# Mutating a minibinder against a Lactuca deoxynucleoside kinase domain-containing protein

The target is a deoxynucleoside kinase domain-containing protein from Lactuca, or possibly one domain of it.

Target sequence: MDENQVFPKVDVHYNGTFVPNPLVYFALEVLQLNEDANEFVFFDFIKYVEKLIDFRCKHVYFYIPEARLSERLQTLQNKCDYSEFLEVANAYRHVDVYIDHDNEPIFEWIQKEQPNNE

Starting binder sequence: SLIEALVSLFLKIKSRNPNAGISILVGGEVLVLPPRRRSKKETLEILEEILALVEEFIEENRGDPEAVEAGRRIEKAIRRRMARLRR

Folding the sequences together gives this model.
Amino acid sequence: MDENQVFPKVDVHYNGTFVPNPLVYFALEVLQLNEDANEFVFFDFIKYVEKLIDFRCKHVYFYIPEARLSERLQTLQNKCDYSEFLEVANAYRHVDVYIDHDNEPIFEWIQKEQPNNE
Amino acid sequence: SLIEALVSLFLKIKSRNPNAGISILVGGEVLVLPPRRRSKKETLEILEEILALVEEFIEENRGDPEAVEAGRRIEKAIRRRMARLRR
């Protein structure tokens, strides 16, 4: 934990797009949240984010620092996901959230980048 | 490679538009140009410059279908943001 950081830093990347092969997210907007994610339940967190970005969050992901390629992005779509998100945020003191505006099949793209044909 | 091209595009945008508030996630790393508070008009001007740079990127990479597709996806996102601001 950085000396003066009271709660985990959460950056929301939105108004962007996922690009496949290799997987990239290019965001035209980035917003740092000013609230402690630990003080929300999942539904309230999503409503808070939707209010700030002025956009409905249909598909939300977070990125696990230092994770393997196949585990880099995780869904943030229910309370179980949110619990894992909080664990990551508290462990690393920083987490990035990505909003998918195009309903892209992200995990199918990840699988195609790893052609294991044994 | 596509990653090198997209990082180069990101860095060019950052150099010319330090208030843009953009990011890129590539190869397990995140590069962020933090946003600065700006007016709707300033935001539209920045997006028009970014659009021009992306159109240049598409032309420079016209022999690489994956780079062209990546550029068109970014272009779509830019136009979506501009349309929302103009409402």

All structures and binding effects here come from computation, with no measurement behind them.

## Trial 1: A77F+R80P

A77F+R80P makes predicted binding far weaker than in the starting binder, our first template. In the binder's third helix, A77 rests against target G16, while R80 hydrogen-bonds to that glycine's backbone and pairs with target D102. The mutant has no reliable pose, but phenylalanine may be too bulky here, and proline tends to break helices.

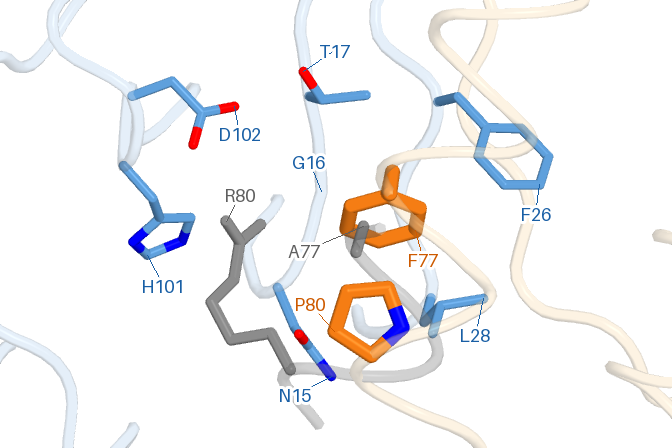
A77F+R80P near target G16, H101 and D102, with old side chains gray, new ones orange and target residues blue. Dashes in these pictures mark polar contacts in a single prediction; the text counts only contacts that most of the models share.

## Trial 2: L6I+G28A

With L6I+G28A, predicted binding is weaker. Binder residue 6, in the first helix, shifts from target V24 to F26, and the loop alanine loses glycine's backbone hydrogen bond to target Y63. Binder S23 also switches its backbone partner from target A27 to Y25, suggesting a disturbed strand pairing.

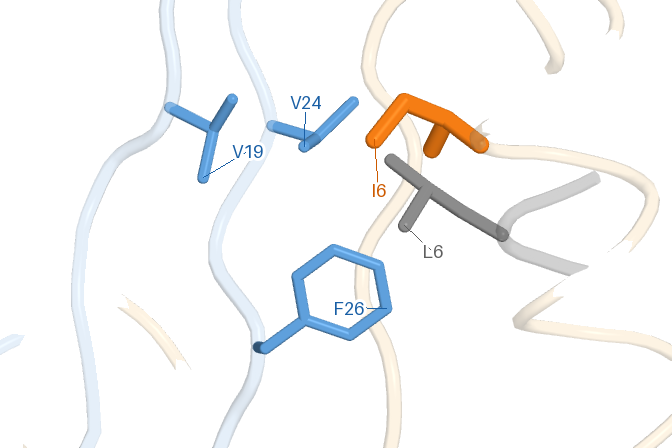
L6I with target V19, V24 and F26.

## Trial 3: G21S+V30T

G21S+V30T also weakens predicted binding. Loop residue 21 only grazes the target either way, while threonine in the binder's second strand adds a hydrogen bond to target Y98. Packing against target V24 and L28 is lost elsewhere, which may outweigh that bond.

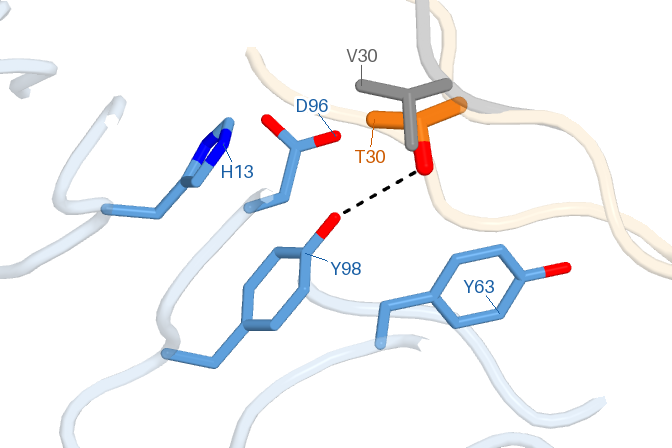
V30T with target H13, Y63, D96 and Y98.

## Trial 4: I24L+E66Q

Predicted binding is stronger with I24L+E66Q, which becomes the template. In the binder's first strand, leucine keeps isoleucine's contact with target F26 but leaves target V24. In the third helix, glutamate barely reached target N21, whereas glutamine hydrogen-bonds to its backbone. An amide can donate a hydrogen bond where a carboxylate cannot, a plausible advantage, though either mutation could be responsible.

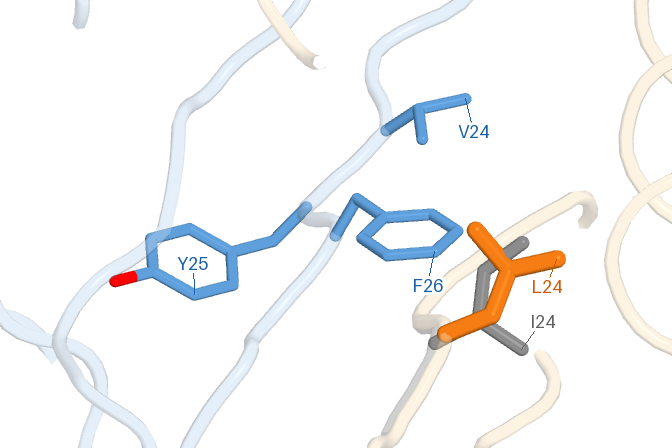
I24L with target V24, Y25 and F26.

## Trial 5: L25Q+V26A

L25Q+V26A gives weaker predicted binding. In the binder's first strand, L25 lies against target Y25, Y63 and Y98. Glutamine keeps the backbone pairing and hydrogen-bonds to Y98, but stops packing against the other tyrosines. Binder A26 still touches target V24, as valine did, while binder G28 loses its bond to target Y63.

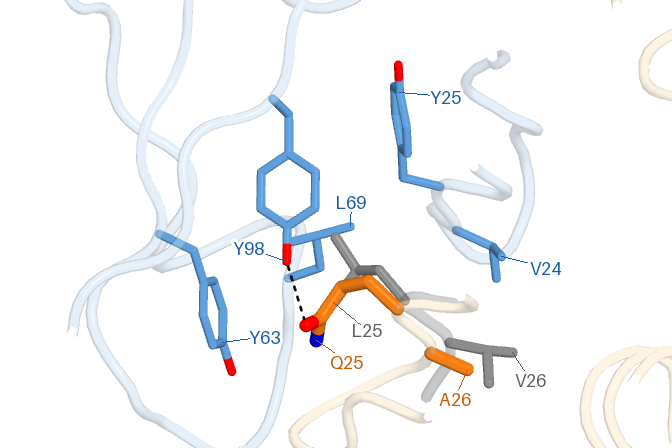
L25Q+V26A with target V24, Y25, Y63 and Y98.

## Trial 6: L47A+R81K

For L47A+R81K, predicted binding is weaker. Shortening residue 47 in the binder's second helix removes a marginal contact with target L28. In the third helix, lysine keeps arginine's salt bridge to target E29 but no longer packs against it, hinting that charge is only part of what this site needs.

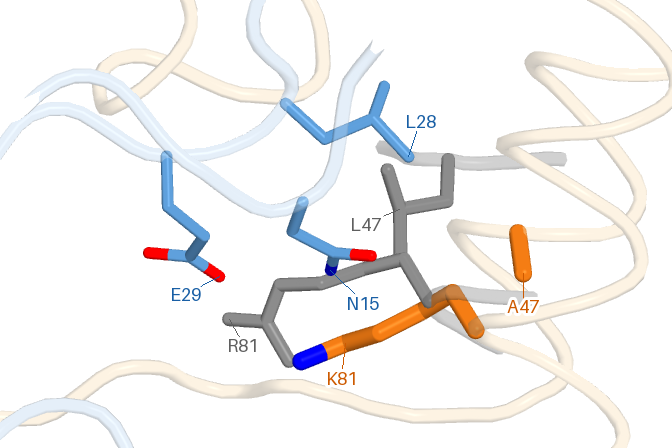
R81K and L47A with target N15, L28 and E29.

## Trial 7: G21P+L25F

G21P+L25F leaves predicted binding much weaker. Proline, like glycine, hardly touches the target, but it restricts the loop leading into the binder's first strand. Phenylalanine retains the contacts with target Y25 and Y63 and loses Y98. Binder Q66 also loses its hydrogen bond to target N21.

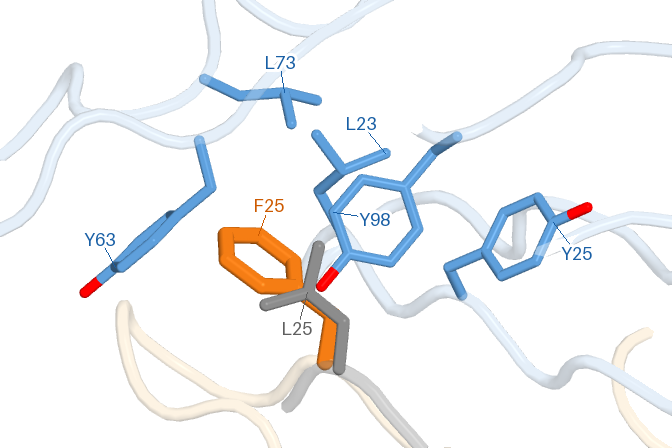
L25F with target Y25, Y63 and Y98.

## Trial 8: I74V+R81M

Predicted binding is far weaker after I74V+R81M. In the template's third helix, I74 packs against target F26 and R81 pairs with target E29. Valine is shorter and methionine cannot form a salt bridge, but without a dependable pose these explanations remain guesses.

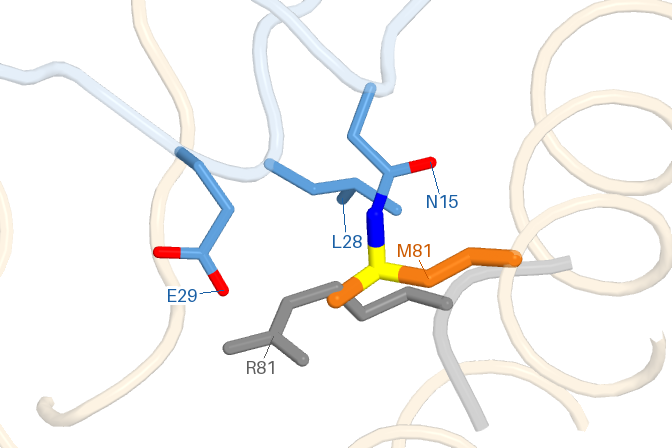
R81M with target N15, L28 and E29.

## Trial 9: L24I+V30S

L24I+V30S sharply weakens predicted binding. The restored isoleucine contacts target V24 instead of F26, and serine gives up valine's packing against target Y63. Binder L6 and V26 leave target V24, and binder Q66 loses its hydrogen bond. Because serine accompanies the reversion, this does not establish leucine's own value.

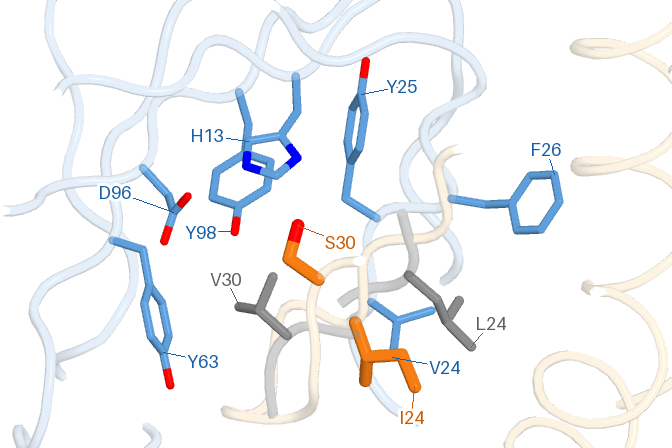
L24I+V30S with target H13, V24, F26 and Y63.

## Trial 10: P34R+R81Y

With P34R+R81Y, predicted binding is stronger, and this design becomes the template. Binder loop residue 34, previously without a steady contact, forms a salt bridge with target D11. Tyrosine replaces arginine's salt bridge to target E29 with a hydrogen bond, keeps the packing against target N15 and E29, and also reaches target L28. Binder L47 and I50 now pack against that leucine too. The new charge pair and the fuller hydrophobic cover may both help.

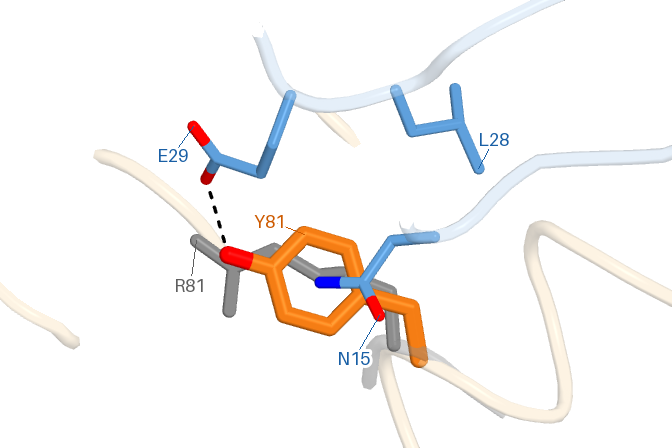
R81Y with target N15, L28 and E29.

## Trial 11: V32A+P35A

V32A+P35A leaves predicted binding about the same, so the template stays. Binder V32, in the second strand, packs against target V30, and loop residue P35 brushes it. Neither alanine holds a contact, suggesting that this patch contributes little.

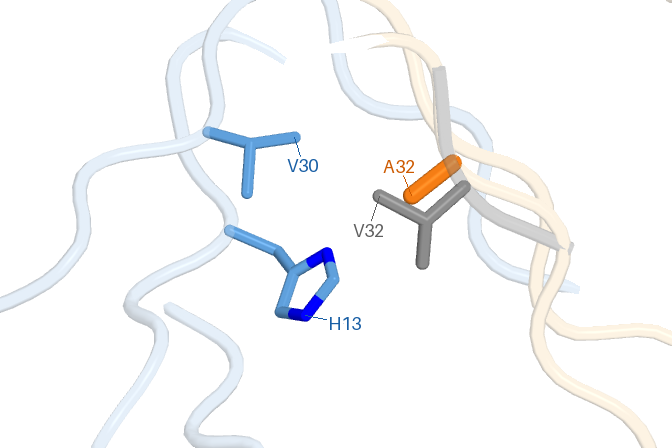
V32A with target H13 and V30.

## Trial 12: L25Q+V26A

On the current template, L25Q+V26A hardly changes predicted binding and is not adopted. Glutamine again hydrogen-bonds to target Y98, but now also packs against target Y63 and L69, perhaps offsetting the loss of leucine. Binder A26 keeps valine's contact with target V24. The same pair was costly in trial 5, so its effect depends on its surroundings.

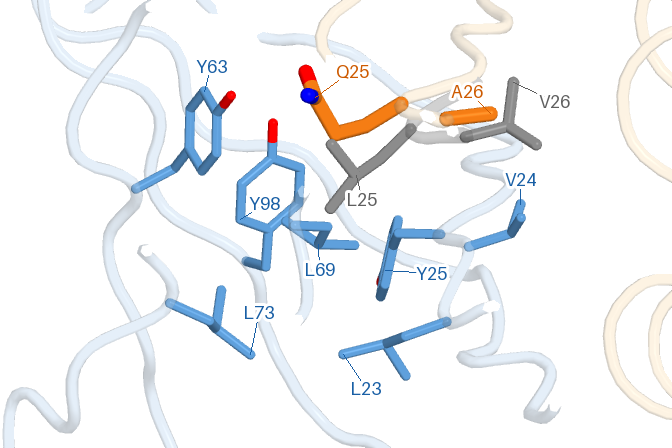
L25Q+V26A with target V24, Y25, Y63, L69 and Y98.

## Trial 13: K14V+G21S

Predicted binding is essentially unchanged by K14V+G21S, and the template stands. Residue 14 in the binder's first helix makes no lasting contact in either form. Serine preserves the backbone bond that binder G21 now makes with target E29, and adds hydrogen bonds to target E29 and V30. These may merely replace bonds to water.

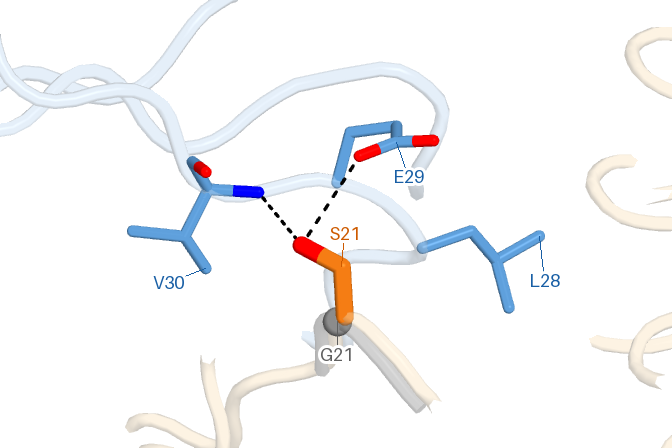
G21S with target L28, E29 and V30.

## Trial 14: L2D+L25I

L2D+L25I makes predicted binding much weaker. Aspartate in the binder's first helix abandons leucine's packing against target P22, a nonpolar ring poorly suited to a charge. Isoleucine still touches target Y63 and Y98 but loses the backbone pairing with target Y25. Binder G21 loses its backbone bond too, suggesting that the strand has loosened.

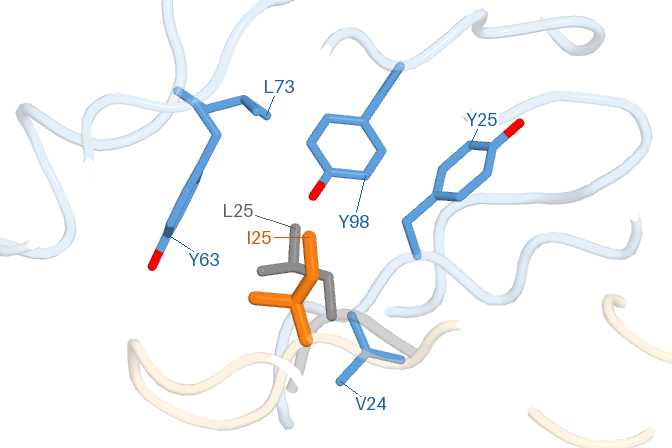
L25I with target Y25, Y63 and Y98.

## Trial 15: G21V+R73W

G21V+R73W produces far weaker predicted binding. Valine packs against target E29 and V30 but loses glycine's backbone bond. In the binder's third helix, R73 hydrogen-bonds to the backbone of target F18 and forms salt bridges with target D102 and E104. Tryptophan packs against target V19, E104 and W109 but supplies none of those polar links, a likely cost beside acidic residues.

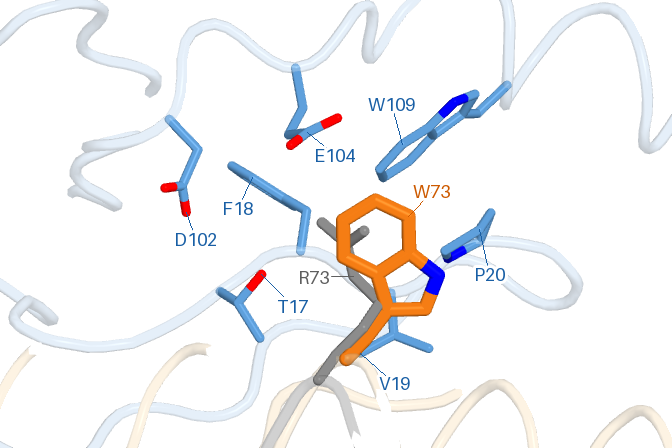
R73W with target F18, V19, D102, E104 and W109.

## Trial 16: L25F+R80K

Predicted binding is weaker with L25F+R80K. Phenylalanine keeps the tyrosine contacts and reaches target F18, L23, V24 and L73, but its backbone pairs with target L23 instead of Y25. Lysine retains the salt bridge to target D102 while its hydrogen bond moves from target G16 to H101. The larger ring may gain its contacts by displacing the strand.

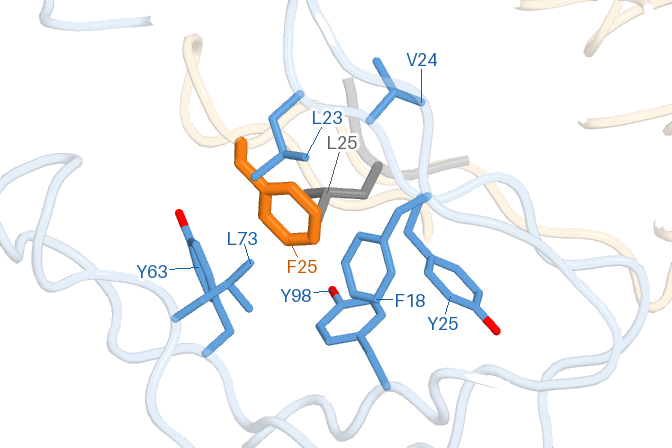
L25F with target F18, L23, Y25, Y63 and Y98, the old binder overlaid on the new pose.

## Trial 17: R38N+R80T

R38N+R80T has little effect on predicted binding and is not carried forward. Binder loop residue 38 loses its salt bridge to target E29, and residue 80 loses its links to target G16 and D102. Both arginines seem dispensable, so in trial 1 the proline or phenylalanine is a likelier problem than the missing arginine.

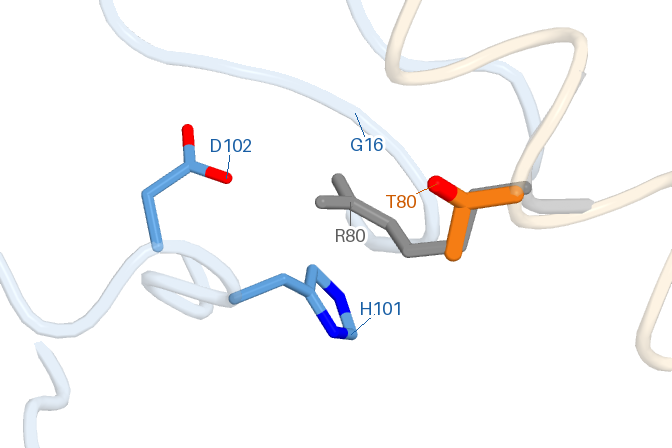
R80T with target G16, H101 and D102.

## Trial 18: L2I+R73V

After L2I+R73V, predicted binding is far weaker. Isoleucine maintains leucine's contact with target P22. Valine loses all of arginine's polar links and touches target V24 instead, while binder Q66 and A70 lose their contacts with target N21 and V19. Together with trial 15, this suggests that R73 anchors the third helix, although neither trial changes it alone.

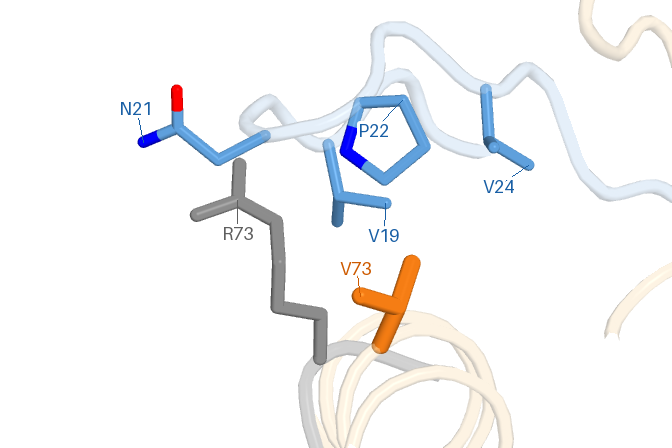
R73V with target V19, N21, P22 and V24, the old binder overlaid on the new pose.

## The final design

The best design carries I24L+E66Q from trial 4 and P34R+R81Y from trial 10. Its interface is modelled with confidence, and its predicted binding is far stronger than the starting binder's.

Final binder sequence: SLIEALVSLFLKIKSRNPNAGISLLVGGEVLVLRPRRRSKKETLEILEEILALVEEFIEENRGDPQAVEAGRRIEKAIRRYMARLRR

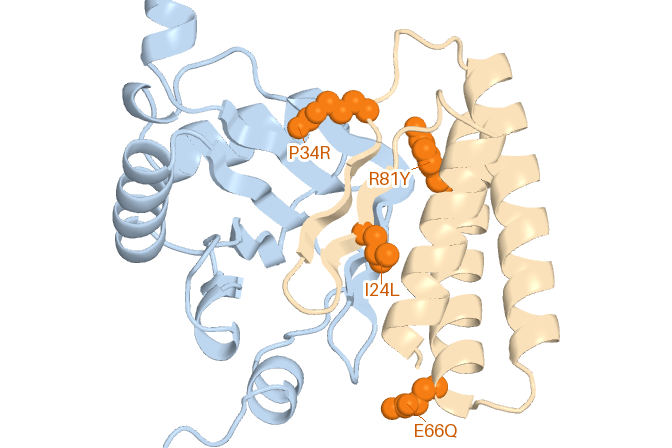
The whole final complex, with the target pale blue, the binder pale orange and side chains that differ from the start as orange spheres.

## What this target wants from a binder

The predictions favor a binder strand paired with the target's backbone at Y25 and A27, with binder L25 against target Y25, Y63 and Y98. Hydrophobic side chains surround it: binder L2 and I3 on target P22, L6 and V26 on target V24, I74 on target F26, and I22, L47 and I78 on target L28.

Among polar contacts, the models favor binder R73 beside target D102 and E104, Q66 at the backbone of target N21, R34 near target D11, and Y81 spanning target L28 and E29. Binder positions 21, 28 and 77 appear best kept small, whereas 14, 32, 35, 38 and 80 tolerate some change.

Mutations always come in pairs here, so individual roles are inferred. With that caution, the predictions argue against proline in the third helix, a negative charge at binder position 2, hydrophobic replacements for binder R73, and phenylalanine or isoleucine at binder position 25. Extra contacts are no guarantee of stronger predicted binding, especially when the backbone pairing shifts.